# A nanobody against a SnoaL-like protein, side chain by side chain

The target was a bacterial SnoaL-like domain-containing protein.

Target sequence: MSDPVDRYLAAWNETDPARRRDLVAETFAPDCRYVDPLIDATGRDALDAAIAGAQRQIGALFPGSPLRPLGTPETHHDVVRFRWAITPDGTEPAVIGSDVLTLDDRGLITSVIGFFDRFPAAAG

Starting nanobody: EVQLVESGGGLVQPGGSLRLSCAASGFDIIYATMSWVRQAPGKGLEWIGRITPFGVTDYNPSLKSLVTISRDNSKNTLYLQMNSLRAEDTATYYCAREGEFYDPDPDIWGQGTTVTVSS

Predicted starting complex, target first:
């Protein structure tokens, strides 16, 4: 239906388990491989579980703070690169990520490679 | 190769304090959920607590007032601070790396370090 980056972020921000599972199915190919420094997941079920786990930890540190796009996505053929941020105070990003997506011919994400450009190293 | 090596165990008097260390190699602890588990002689495993990549700690409620988990990412080392030790805290203490966020089972264990609290 819409931009793959918008669908990607909607899935990551959805906290209702049933709706998130539907968004994952609408956004990612059934055998999508998702890799970042915290997550190495293959398939929709593993990815949904990983998102839920990450949401619990992020919610503990930054309640009510969704992932938002940062800057403009770059798209070439079937590859999309974009950045996102979590900005709890509205001005200073606490987490910044960079993701590269690969799409299939239906516009579903088949591969995600992610990195952190900013990662909160300490709380405790 | 991935390794966890505990140290800092030994004999301590009741009421005393002790800090255990767990040196990690082969991976960066900043991106791992790390936990401490203990086993008293003749008993099963008892979970102590964990620290997540975001630095969030979670403790066994029965031990929460007695223990603190921390890490030094520059030394790739996990710590367990124990205070007000009692004879019942005599155990072998293990550090462990948990699997994925959603999988509570550890995938890598250390060999353990023994703490004896003398009465």
């Amino acid at each position: 239906m819409s931009d793959p980056v918008d669908r990607y972020l909607a899935a990551w921000n959805e906290t209702d388990p049933a709706r998130r599972r539907d968004l994952v199915a609408e956004t990612f190919a059934p055998d999508c491989r998702y890799v970042d420094p915290l997550i190495d997941a293959t398939g929709r079920d593993a990815l949904d579980a990983a998102i839920a786990g990450a949401q619990r930890q992020i919610g503990a540190l930054f309640p009510g703070s969704p992932l938002r796009p940062l800057g403009t996505p770059e798209t070439h053929h079937d590859v999309v690169r974009f950045r996102w941020a979590i900005t709890p105070d509205g001005t200073e990003p606490a987490v910044i990520g960079s993701d590269v997506l690969t799409l299939d011919d239906r516009g579903l994400i088949t591969s995600v490679i992610g990195f952190f450009d900013r990662f909160p190293a300490a709380a405790g | 190769e991935v390794q966890l090596v505990e140290s800092g165990g030994g004999l301590v008097q009741p009421g005393g304090s002790l800090r255990l260390s767990c040196a990690a190699s082969g991976f960066d602890i900043i991106y791992a959920t790390m936990s401490w588990v203990r086993q008293a002689p003749g008993k099963g495993l008892e979970w102590i607590g964990r620290i997540t990549p975001f630095g969030v700690t979670d403790y066994n409620p029965s031990l929460k007032s007695l223990v603190t988990i921390s890490r030094d990412n520059s030394k790739n080392t996990l710590y367990l601070q124990m205070n007000s030790l009692r004879a019942e805290d005599t155990a072998t203490y293990y550090c462990a790396r948990e699997g994925e966020f959603y999988d509570p089972d550890p995938d890598i264990w250390g060999q353990g370090t023994t703490v004896t609290v003398s009465s």

All structures and outcomes here were predicted rather than measured, and real binding may differ.

## The CDR2 loop and the binder's Y31

The first round made two substitutions in the binder's CDR2, T52Y and V56L (numbering is sequential along each chain). Relative to the starting design, the pair seemed to favor complex formation in the model. T52 had hydrogen-bonded to target Q57, while the tyrosine simply lay against it. Position 56 moved from target L61 to A60, and binder Y102 gained a hydrogen bond to the backbone of target D40. The larger side chains may have covered this helix better, though neither could take the credit alone. Both were carried forward.

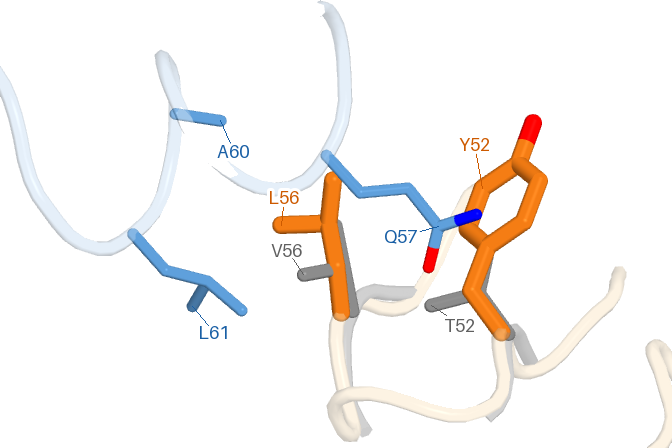
T52Y and V56L with target Q57, A60 and L61, showing old side chains in gray, new ones in orange and target residues in blue. These views use one predicted model apiece and draw its polar contacts as dashes; the discussion ignores those that don't recur across predictions.

Next came Y31F in CDR1 and F54E in CDR2. This variant was predicted to bind far less tightly than the best design so far, and the model could not place it reliably. Y31 had rested on target P37, L38, F116 and F119, and F54 on target L38, Q57, I58, L61, F119 and P120. Burying a charged glutamate in such greasy surroundings was probably costly, though the missing hydroxyl may also have mattered.

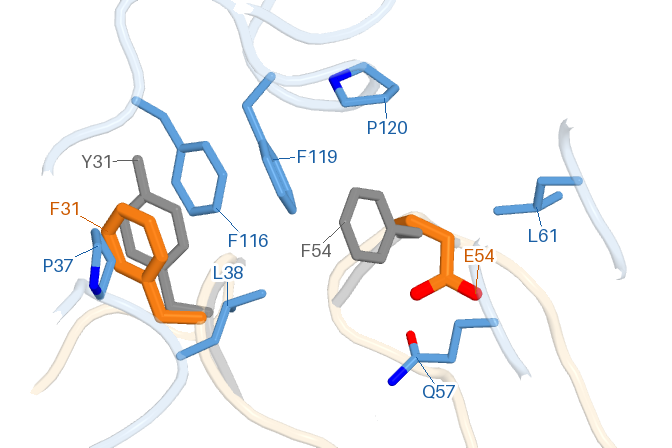
Y31F and F54E laid onto the earlier design's pose, with target residues including L38, L61 and F119.

Y31V and Y52L, when placed in the best design so far, shifted predicted binding sharply for the worse. No trustworthy pose emerged. Two broad rings had given way to smaller, branched side chains, which presumably covered less of the target around F119 and Q57.

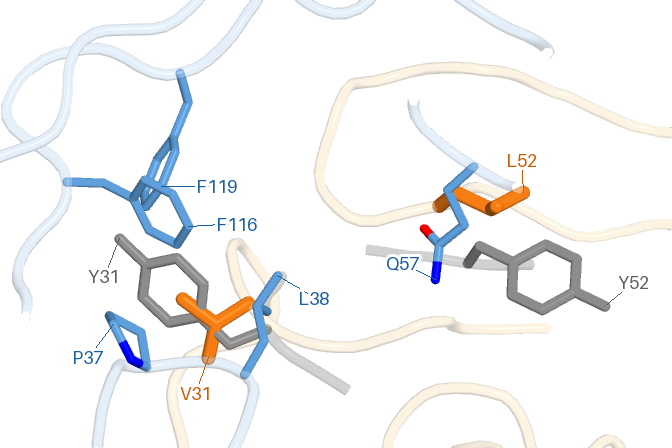
Y31V and Y52L with target P37, L38, Q57, F116 and F119.

The following round paired Y52F with E98D in CDR3. I'd call the pair about neutral for predicted binding, and it was not kept. Phenylalanine met target Q57 as tyrosine had, suggesting that the hydroxyl was dispensable. Neither acid at position 98 made lasting contact with the target.

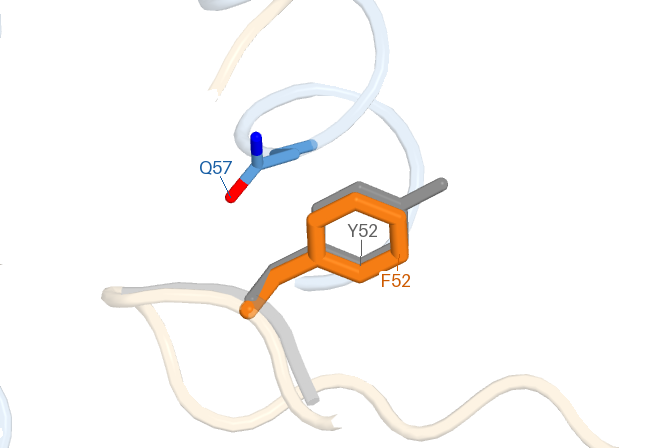
Y52F beside target Q57.

## I30 and the base of CDR3

In CDR1, I30L rendered the modelled binder less sticky toward the target. Both side chains touched target F119, so the contacts did not explain the loss. The two differ only in where they branch, and isoleucine's shape may simply have fitted better.

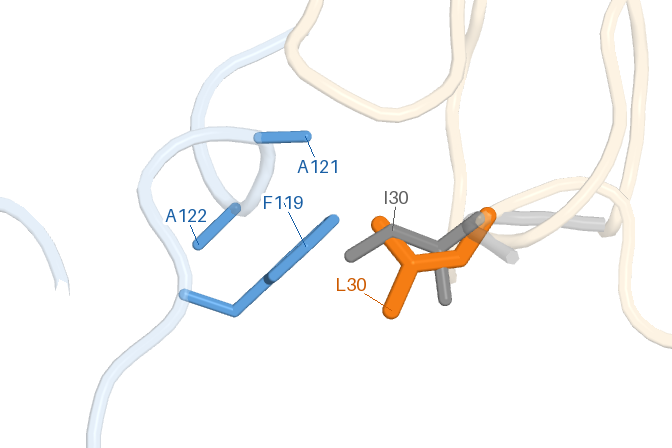
I30L with target F119, A121 and A122.

Per the model, G99I in CDR3 probably enhanced recognition of the target, and it joined the best design so far. Neither residue engaged the target steadily. Nearby, binder Y102 picked up target G53 and lost its hydrogen bond to the backbone of target D40. Isoleucine allows less backbone freedom than glycine, so it may have helped by shaping the loop.

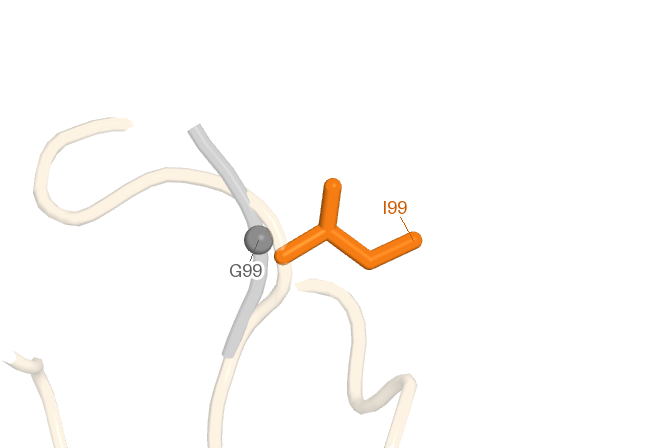
G99I, with no target residue close enough to be drawn.

## Around target Q57 and along CDR3

Y52T then restored the original threonine, together with F54L. Relative to the best design so far, the pair seemed to disfavor the predicted complex. The hydrogen bond to target Q57 returned, but L54 lost target L38 and I58 while keeping Q57, L61, F119 and P120. A regained hydrogen bond apparently could not make up for two missing rings.

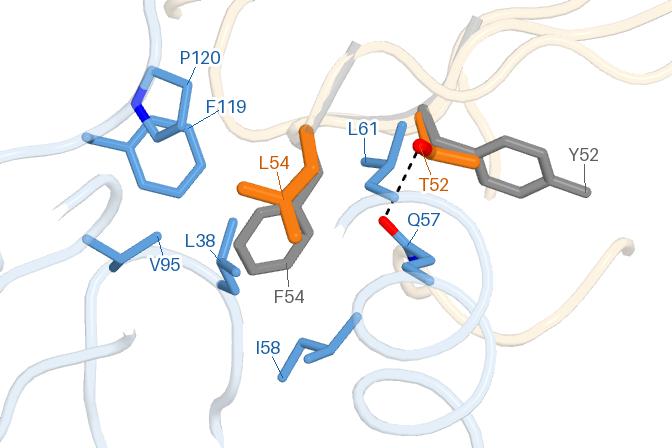
Y52T and F54L with target residues including L38, Q57, I58 and F119.

Taken alone, the D105T variant was expected to bind about as tightly as the best design so far. This CDR3 position had no persistent target partner before or after, which may be why its charge mattered little. The aspartate stayed.

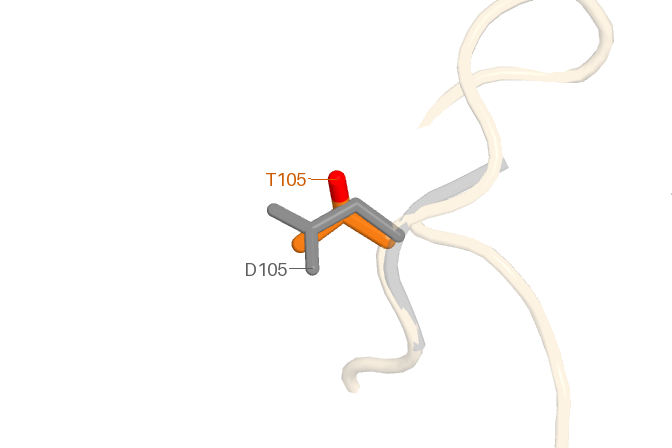
D105T, with no target residue near enough to appear.

L56P and Y102F, introduced together, shifted computed binding very unfavorably and left the pose uncertain. By then L56 had been leaning on target A60 and L61, and Y102 on target A49, A50 and G53. Proline may have distorted CDR2, but the effect of removing the Y102 hydroxyl could not be separated out.

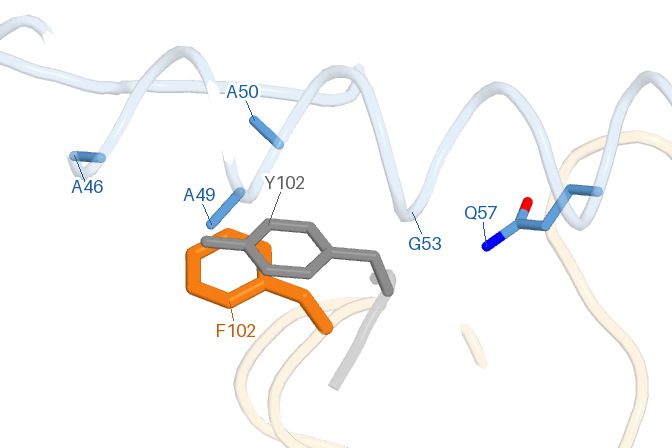
Y102F with target A46, A49, A50, G53 and Q57.

Another round combined Y52E and F54R. I'd call this a heavy loser for predicted binding, with no dependable placement on the target. Charged side chains replaced both the ring against target Q57 and the ring among target L38, I58 and F119. Stripping water from those charges probably cost more than this surface could repay.

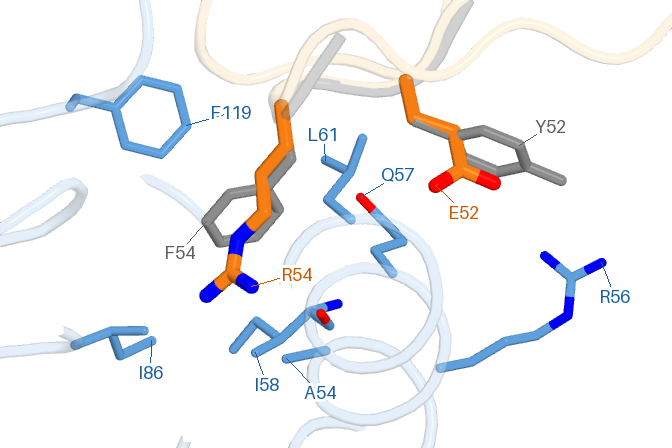
Y52E and F54R laid onto the earlier design's pose, with target residues including Q57, I58, L61 and F119.

## Target L38 and F119, and the loop bases

Per the model, Y31F with P53Y probably impaired recognition severely, and no convincing complex formed. Binder Y31 and P53 had shared target L38 and F119. A bulky tyrosine in place of the compact CDR2 proline could have crowded that spot or loosened the turn. Y31F again came with a partner, so its own effect remained unknown.

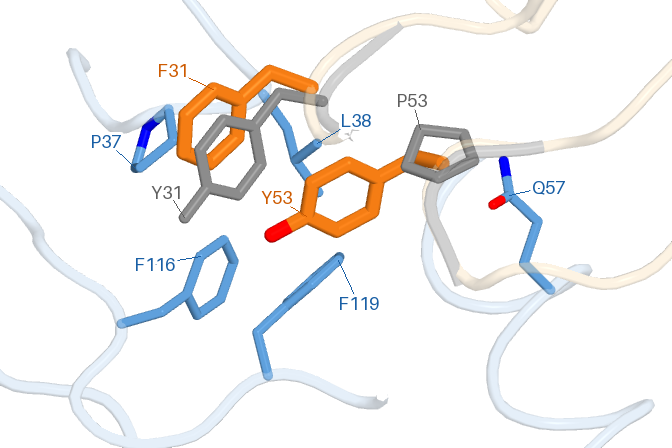
Y31F and P53Y laid onto the earlier design's pose, with target P37, L38, Q57, F116 and F119.

Then came T33S in CDR1 and E98G in CDR3. Relative to the best design so far, they seemed to favor the modelled complex, and both were kept. Neither position held a steady target contact before or after. However, binder F54 now reached target V95, while binder F101 gained contact with target A50 and a hydrogen bond from its own backbone to target Q57. Smaller supporting residues may have let the loops settle closer.

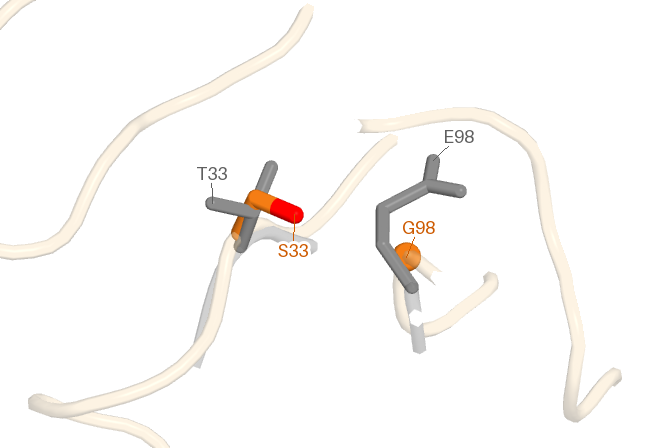
T33S and E98G, with no target residue within drawing distance.

## CDR2 and its aromatic neighbors

Taken alone, the Y52H variant was predicted to bind much less tightly than the best design so far. Histidine still lay against target Q57. Binder F101 lost target A50, while framework residues R71 and N73 gained hydrogen bonds to the backbones of target A123 and A121, respectively. Those changes hinted at a shifted fit but did not explain so large a drop.

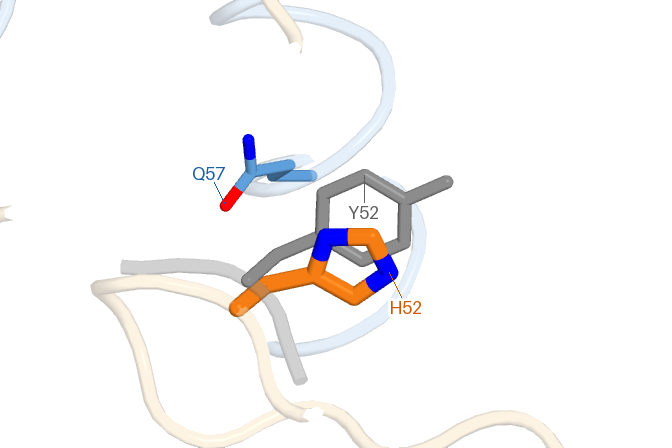
Y52H beside target Q57.

Y31A and F54M, when placed in the best design so far, moved predicted binding steeply downward. A31 only grazed target P37 and L38 and no longer reached F116 or F119. M54 met target I58, L61, F119 and P120 but gave up L38, Q57 and V95. Binder F101 also lost its contact with target A50 and its hydrogen bond to Q57. Being hydrophobic apparently was not enough without the breadth of the rings.

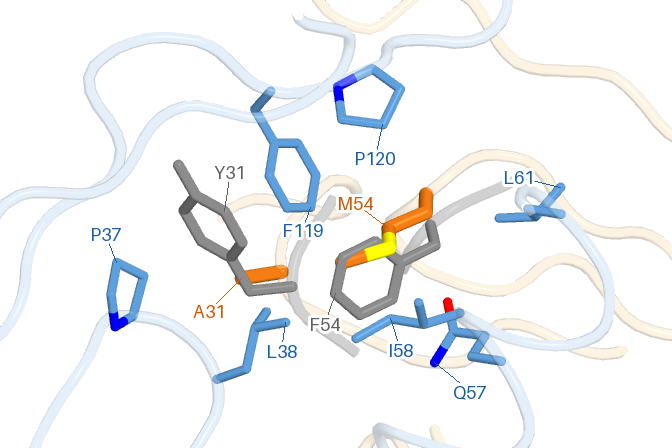
Y31A and F54M with target residues including P37, L38, I58 and F119.

L56Y was then tried with Y102M. I'd call the combination a big loser for expected binding, and the model settled on no clear pose. L56 had fitted against target Q57, A60 and L61, where tyrosine may have been too bulky. Y102 had covered target A49, A50 and G53, small residues that plausibly suited a flat ring better than a flexible methionine.

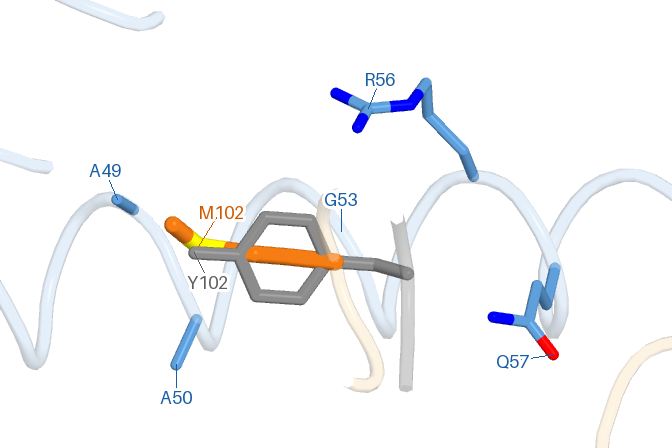
Y102M with target A49, A50, G53, R56 and Q57.

Together, P53V and L56Q rendered the binder far less sticky in the prediction. Valine kept proline's contacts with target L38 and F119, but Q56 merely brushed target A60 and lost Q57 and L61. Binder F54 traded target L38 and V95 for L61, and F101 slipped off target A50. A more polar residue at 56, a less rigid turn at 53, or both may have unsettled CDR2.

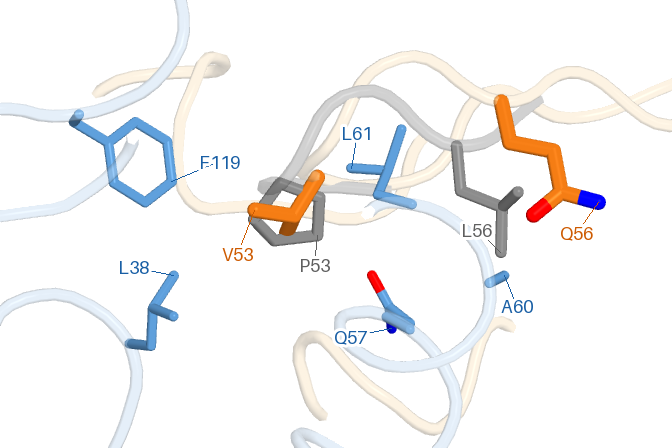
P53V and L56Q with target L38, Q57, A60, L61 and F119.

## The whole interface

The best design overall carried T33S, T52Y, V56L, E98G and G99I. It was predicted to bind far better than the starting nanobody, and its interface was modelled with confidence.

Final nanobody: EVQLVESGGGLVQPGGSLRLSCAASGFDIIYASMSWVRQAPGKGLEWIGRIYPFGLTDYNPSLKSLVTISRDNSKNTLYLQMNSLRAEDTATYYCARGIEFYDPDPDIWGQGTTVTVSS

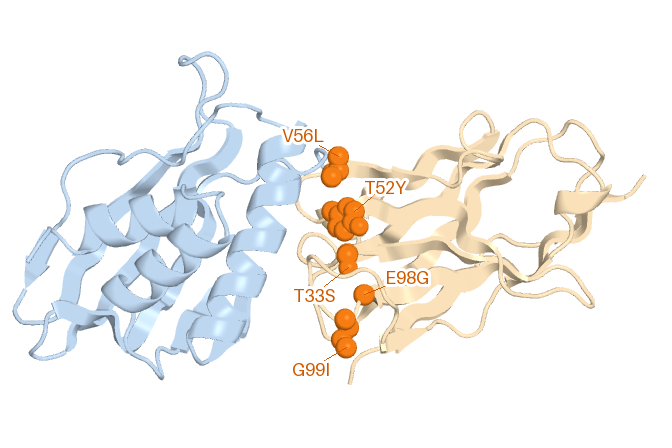
The final complex, with the target in pale blue, the binder in pale orange and side chains that differ from the start as orange spheres.

The predictions favored a binder that covered this target's nonpolar surface with aromatic rings. Binder Y31 and F54 shared the patch around target L38 and F119, flanked by I30 and P53. Binder F101 and Y102 lay along the target helix from A49 to A54, although F101 was never varied. Beside target Q57, position 52 did best in designs with tyrosine or phenylalanine, accompanied by leucine at 56 against target A60 and L61. Behind the contact surface, the model preferred isoleucine at 99 and the small pair S33 and G98.

The predictions argued against leucine at 30 and histidine at 52. They also disfavored designs that put charge at 52 or 54, removed rings at 31, 54 or 102, or replaced P53 or L56, though those substitutions were only tested in pairs. Extra hydrogen bonds were no guarantee of improvement, and close nonpolar packing on well-supported loops appeared to matter more.